Researcher: The surface this binder covers combines a helical face, where hydrophobic side chains lie among lysines and arginines, with a neighbouring strand and loops. It belongs to an Immunity protein 63 domain-containing protein from Mycobacteriaceae.

The target sequence is: MTSDFVADVESRIGPLLEKIGFAVDEIDDSPDKGGLERNIIYYRSRDCKLQIYYYRREGEINCMIAPLDASNEFGLDSKKWHFINHFSKKPDIPPKERLKLAIAEMQSYDNRLDWLRDRIAKHYEAAHTGILEKYGSPD

The starting minibinder, 80 residues long, is: GFRLPNLEGYSKDEIIEEVHRAFRRIRRAYRRRGRLSGEDRAEKLEDMIDIIAEAAEYNPEVLDFLIDRLLGIIRRLFDQ

The predicted pose of the binder on its target:
Amino acid sequence: MTSDFVADVESRIGPLLEKIGFAVDEIDDSPDKGGLERNIIYYRSRDCKLQIYYYRREGEINCMIAPLDASNEFGLDSKKWHFINHFSKKPDIPPKERLKLAIAEMQSYDNRLDWLRDRIAKHYEAAHTGILEKYGSPD
Amino acid sequence: GFRLPNLEGYSKDEIIEEVHRAFRRIRRAYRRRGRLSGEDRAEKLEDMIDIIAEAAEYNPEVLDFLIDRLLGIIRRLFDQ
Repeated sequence: MTSDFVADVESRIGPLLEKIGFAVDEIDDSPDKGGLERNIIYYRSRDCKLQIYYYRREGEINCMIAPLDASNEFGLDSKKWHFINHFSKKPDIPPKERLKLAIAEMQSYDNRLDWLRDRIAKHYEAAHTGILEKYGSPD
Repeated sequence: GFRLPNLEGYSKDEIIEEVHRAFRRIRRAYRRRGRLSGEDRAEKLEDMIDIIAEAAEYNPEVLDFLIDRLLGIIRRLFDQ
């Protein structure tokens, strides 16, 4: 049975991911070590991986990117998985102002998955380049 | 206000762990208030922002990671 989270991600974000060359690789609905719900959708392209996860313990939804040879594992527990904006240029403004601007942008969305979709669209090119530069291209 | 301990000499991972501990203290304090008003929620968020900013003073490399973690969870903060 597909979880509500997985169905929602495929509906709201799936079309973007397909357009940029990703297909679903694996879905992991295993609970975390404390028995709380955790859902991870792993995507694979020609040369890198993405994961989108729901982590009930923290109430968190997020997206991470990794080289193609990274294990499919929860990204917060991995050194090879990085948040999608990790490789993007950052505004040259004080940390608190960066935080406040980012929060205001997120709060302008009614649905967190629409915010996440737009965030992936905005940051993917830099993240893709950054992963390939950091870890090398798969041959 | 909420504060981090002295983190001089801590690794990136250790600083992140201390921020997570601070977040748990913040959540507990606001949970004790019961149902949160909009003003309470804004105050809670500002406390978390202050902790992240304090952590970044020790090691700027943690900033992007902590921003993304906060953004990923922020809706739950407003749902109590």

How do they meet?

Modeller: The binder's second helix lies against the helical face, and its third runs across that face, the strand and the loops. All the complexes and binding outcomes here are computed predictions, not measurements. Each mutant alters the binder and is compared with the best design so far, the reference.

Researcher: Which direction does binding move with I52→M, in the second helix?

Modeller: Downward, by prediction. Both side chains rest against target L99. Elsewhere some packing is added, but the salt bridges from binder R27 to target E58 and binder D64 to target K90 disappear. The more flexible methionine may seat the binder differently.

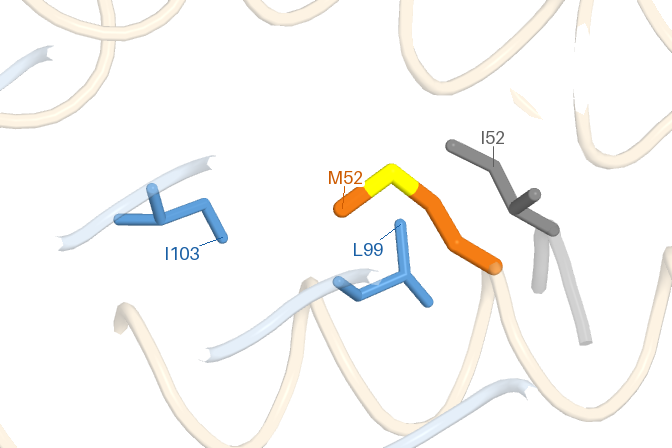
I52→M beside target L99 and I103, with the old side chain gray, the new one orange and target residues blue. Throughout, dashed lines are the polar contacts of just the one model drawn; the text follows the consensus of the predictions, so the two can differ.

Researcher: Suppose I67→W were present, in the third helix. Would this become a poorer binder?

Modeller: Yes, a far poorer one is predicted. The isoleucine fits against target R98 and L99, whereas the tryptophan mutant cannot be placed reliably on the target. The large ring probably lacks room.

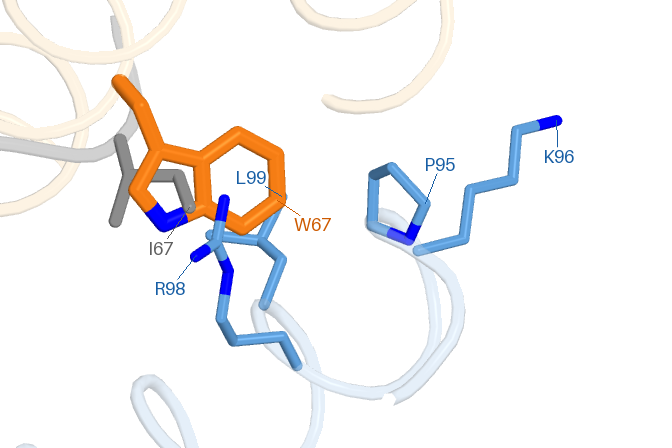
I67→W with target P95, K96, R98 and L99.

Researcher: Describe the predicted binding consequence of R76→K.

Modeller: None. Near the end of the third helix, either residue lies against target G59, so one long, positive side chain seems able to stand in for the other. The reference keeps arginine.

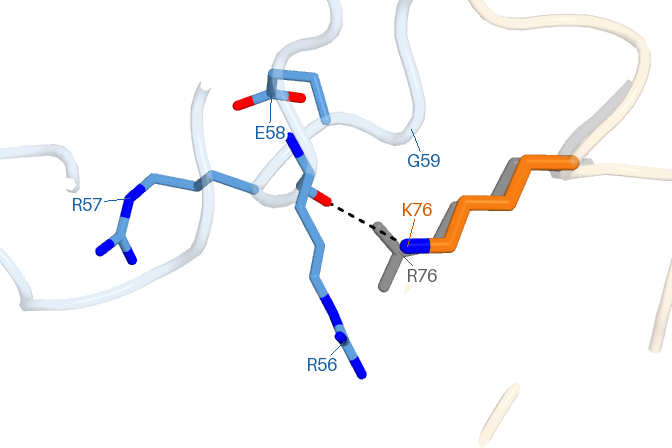
R76→K beside target R56 through G59.

Researcher: Could R69→S boost affinity for the target?

Modeller: No, it is expected to reduce binding sharply. This third-helix arginine forms a salt bridge with target E60 and lies against target L76 and F83. With serine, no dependable binding arrangement emerges, plausibly because it supplies neither the charge nor the reach.

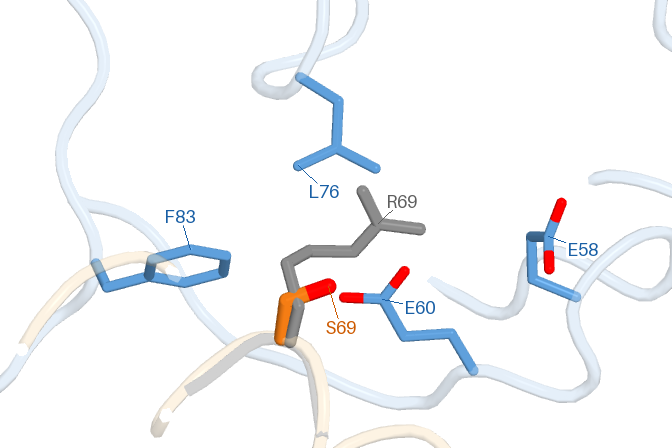
R69→S with target E58, E60, L76 and F83.

Researcher: True or false: the E46→R mutant binds less tightly than the reference.

Modeller: False; predicted binding is roughly equal. The glutamate, in the second helix, pairs with target K100, while arginine finds no lasting partner. That salt bridge appears dispensable, though the starting design remains the reference.

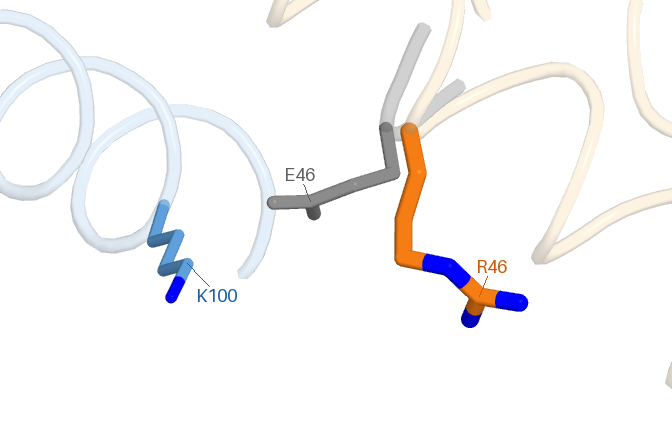
E46→R near target K100.

Researcher: Is D68→S better, worse or the same for binding?

Modeller: Better, as modelled, and it becomes the reference. Midway along the third helix, serine preserves the backbone hydrogen bond to target N62, the packing against F83 and the hydrogen bond to N85. The salt bridge with target R119 becomes a hydrogen bond. Stripping water from a charged aspartate may cost more here than the salt bridge repays.

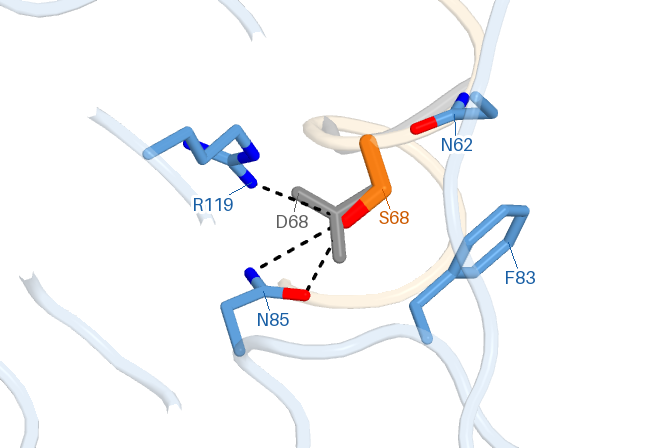
D68→S among target N62, F83, N85 and R119.

Researcher: With that serine carried forward, which way does R75→H move binding?

Modeller: Upward, in the prediction, so histidine joins the reference. The arginine, late in the third helix, touches target M106 and R112 and hydrogen-bonds to the backbone of target Y109. Histidine retains only the R112 contact, while binder D64 gains a backbone hydrogen bond to target N85. Having less positive charge beside target R112 may help.

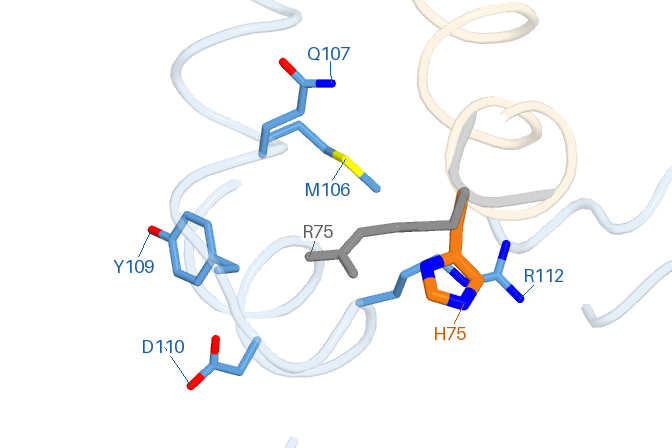
R75→H with target M106, Y109, D110 and R112.

Researcher: Suppose the third helix carried L70→G. Would binding be poorer?

Modeller: Yes, predicted binding is poorer. Leucine only grazes target L99 and I103. Glycine makes a backbone hydrogen bond to target R112, and other contacts appear, but binder D13 and R27 lose their salt bridges to target K79 and E58. The leucine may support the binder's own fold, and glycine tends to loosen helices.

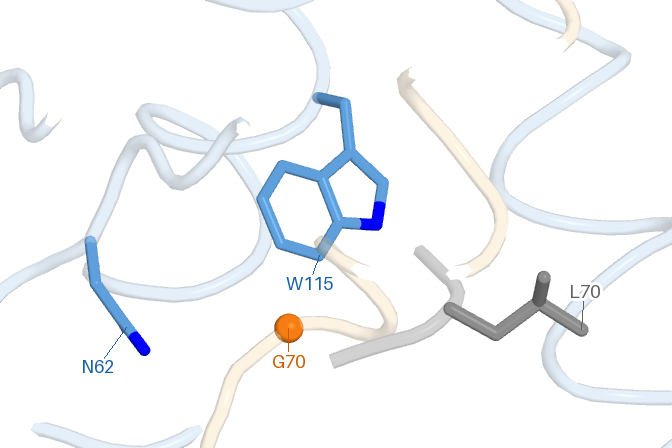
L70→G near target N62 and W115, with the old binder laid onto the new pose.

Researcher: What is the expected effect of I67→L?

Modeller: Decline. Isoleucine contacts target R98 and L99, while leucine shifts to L99 and A102. The links from binder D13 to target K79 and binder D64 to target N85 also go. These side chains are equal in size and both hydrophobic, so shape seems to matter.

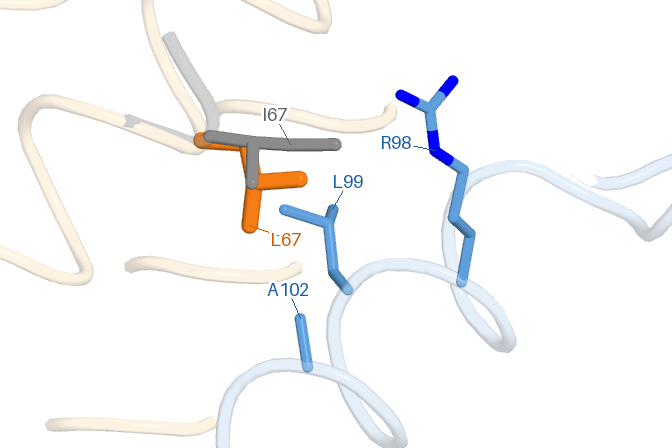
I67→L beside target R98, L99 and A102.

Researcher: Could S68→D, restoring the aspartate now that binder H75 is present, boost affinity?

Modeller: No, computed binding falls steeply. The salt bridge with target R119 returns and the other local contacts persist, but binder D64 loses its backbone hydrogen bond to target N85. This again suggests that negative charge suits the spot poorly, even next to an arginine.

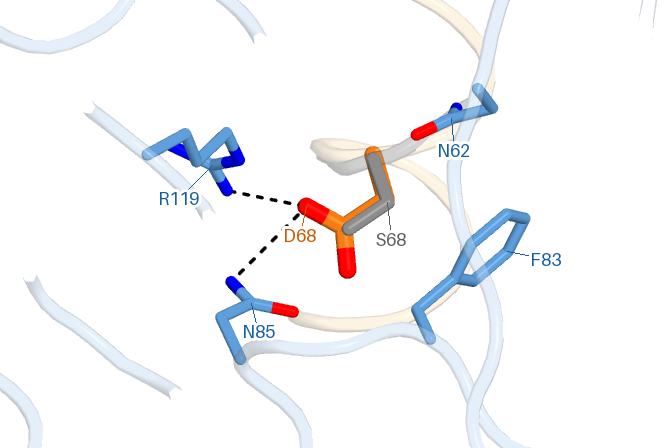
S68→D among target N62, F83, N85 and R119.

Researcher: True or false: I67→D binds less tightly than the reference.

Modeller: True, far less tightly by prediction. Aspartate still touches target L99 and replaces the packing against target R98 with a salt bridge. That pairing probably cannot compensate for putting a charge where a hydrophobic side chain fits.

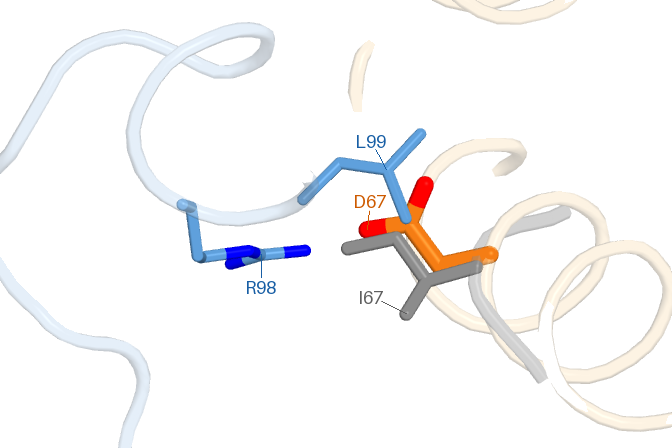
I67→D beside target R98 and L99.

Researcher: Is S68→M better, worse or the same?

Modeller: About the same, as computed, so serine stays. Methionine keeps the backbone hydrogen bond to target N62 and rests against F83 and N85, without serine's hydrogen bonds to target N85 and R119. Avoiding aspartate's charge may therefore matter more than being small or making those bonds.

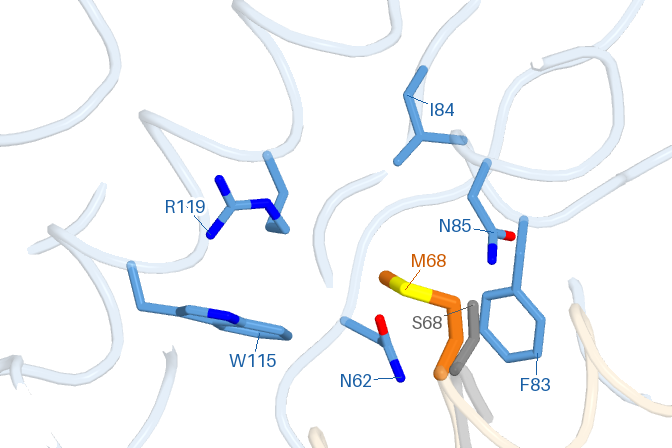
S68→M with target N62, F83, N85, W115 and R119.

Researcher: Which direction does binding move with R76→K on the present reference?

Modeller: Nowhere; the prediction stays flat. Here the arginine also hydrogen-bonds to the backbone of target R56. Lysine gives that up and keeps the contact with target G59, suggesting that the bond adds little. Arginine is retained.

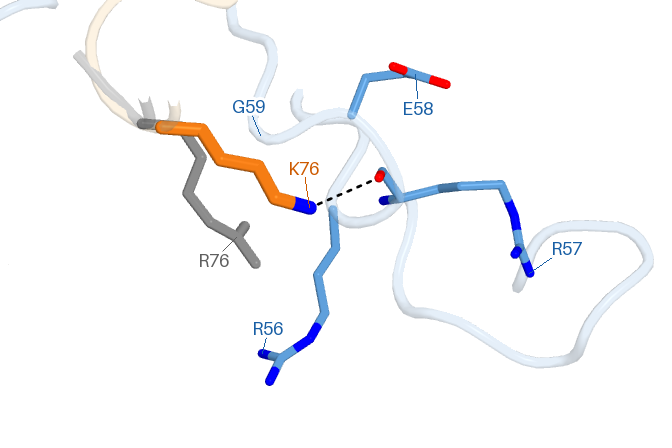
R76→K alongside target R56, R57, E58 and G59.

Researcher: Suppose G72→N were present. Would the binder be poorer for it?

Modeller: Yes, much poorer in the model. This third-helix glycine makes a backbone-to-backbone hydrogen bond with I61 in the target's strand, plus a backbone hydrogen bond to target R112. Asparagine instead touches target E60 and bonds to the I61 backbone through its side chain. It probably holds the helix away from the strand.

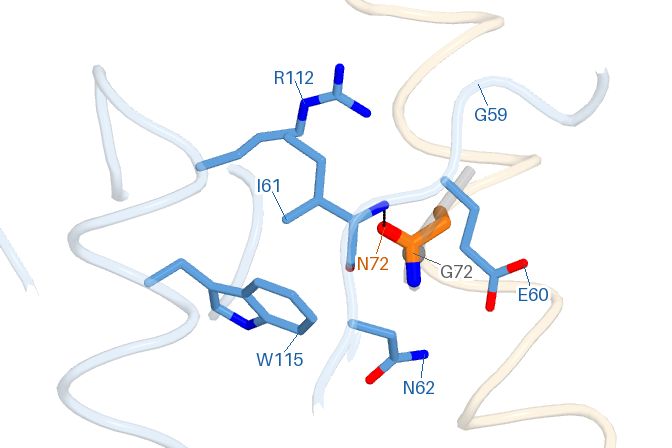
G72→N with target G59 through N62, R112 and W115.

Researcher: Give me a verdict on the predicted consequence of D64→L.

Modeller: Decline. Early in the third helix, aspartate forms salt bridges with target K90 and R98. Leucine keeps the backbone hydrogen bond to target N85 and touches target H86, but cannot pair with those positive charges, which likely explains the loss.

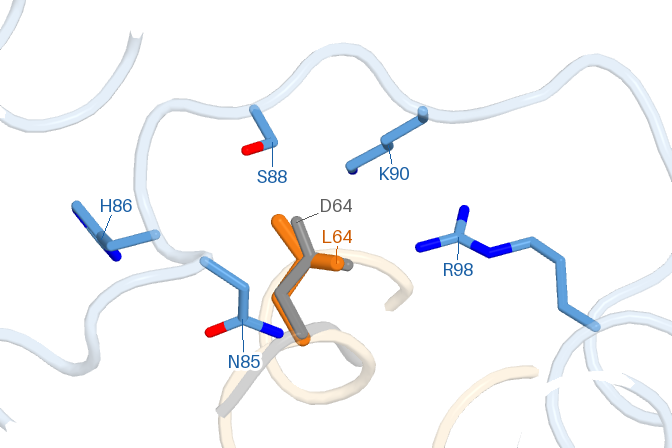
D64→L among target N85, H86, K90 and R98.

Researcher: Could G72→Q strengthen binding?

Modeller: No, it is predicted to weaken it greatly. Glutamine only brushes target E58 and G59, and glycine's backbone bonds to target I61 and R112 are gone. Binder I73 also loses contact with target E60. As with asparagine, a side chain seems to obstruct the close approach.

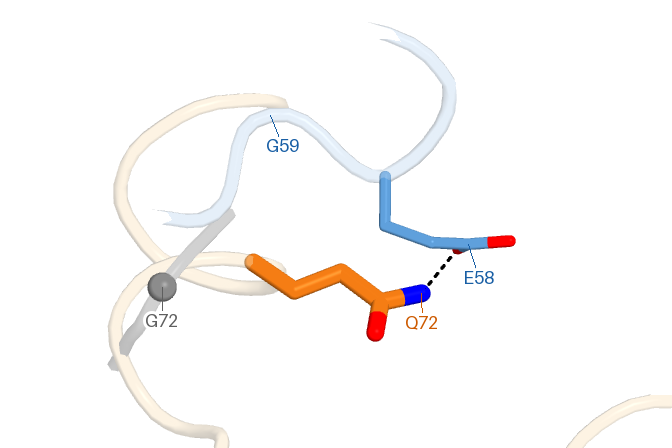
G72→Q near target E58 and G59, with the old binder laid onto the new pose.

Researcher: True or false: F65→M binds less tightly than the reference.

Modeller: True, according to the prediction. Both residues reach target F83 from the third helix, but the backbone hydrogen bonds from binder D64 to target N85 and binder G72 to target R112 are lost. A rigid aromatic ring may position the helix better than methionine does.

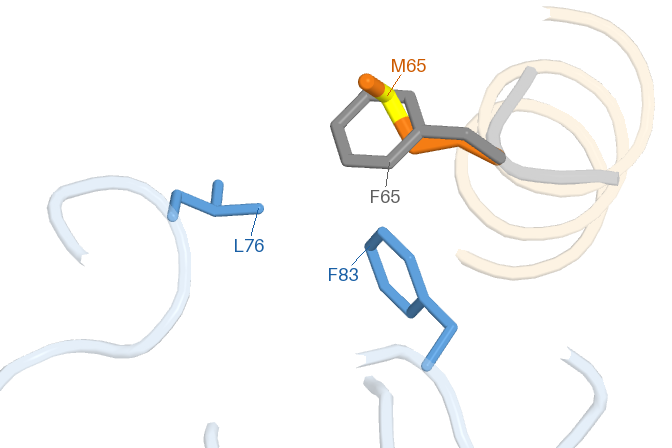
F65→M beside target L76 and F83.

Researcher: Which design is best overall?

Modeller: The one carrying D68→S/R75→H. It is predicted to bind far better than the start, and its interface is modelled with confidence.

Its sequence is: GFRLPNLEGYSKDEIIEEVHRAFRRIRRAYRRRGRLSGEDRAEKLEDMIDIIAEAAEYNPEVLDFLISRLLGIIHRLFDQ

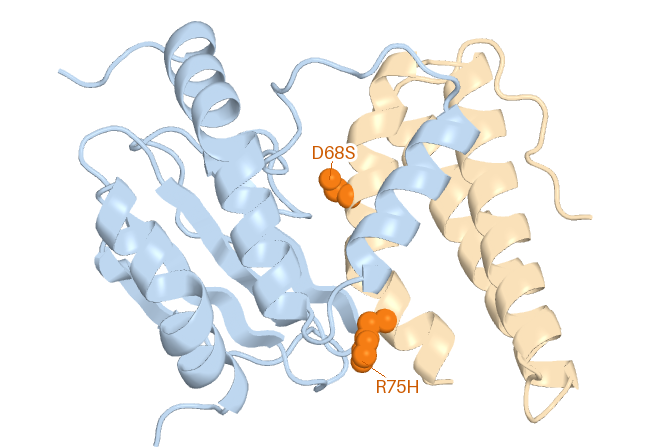
The whole final complex, with the target pale blue, the binder pale orange and the changed side chains, S68 and H75, as orange spheres.

Researcher: So what does this target want from a binder?

Modeller: The predictions favor a closely seated third helix. On the binder, that means G72 against the target's strand, the branched hydrophobic I67 against target R98 and L99, and aromatic F65 against target F83. They favor charge at binder D64, facing target K90 and R98, and at binder R69, facing target E60. They prefer neutral serine or methionine to aspartate at binder position 68, and histidine to arginine at 75. Binder I52 and L70 are worth keeping, while position 46 tolerates arginine and 76 tolerates lysine.

They argue against adding a side chain at binder position 72, shortening 69 to serine, putting glycine at 70, or introducing bulk, charge or different branching at 67. A salt bridge alone is no reason to choose a residue: aspartate forms one at 64, 67 and 68, yet is favored only at 64.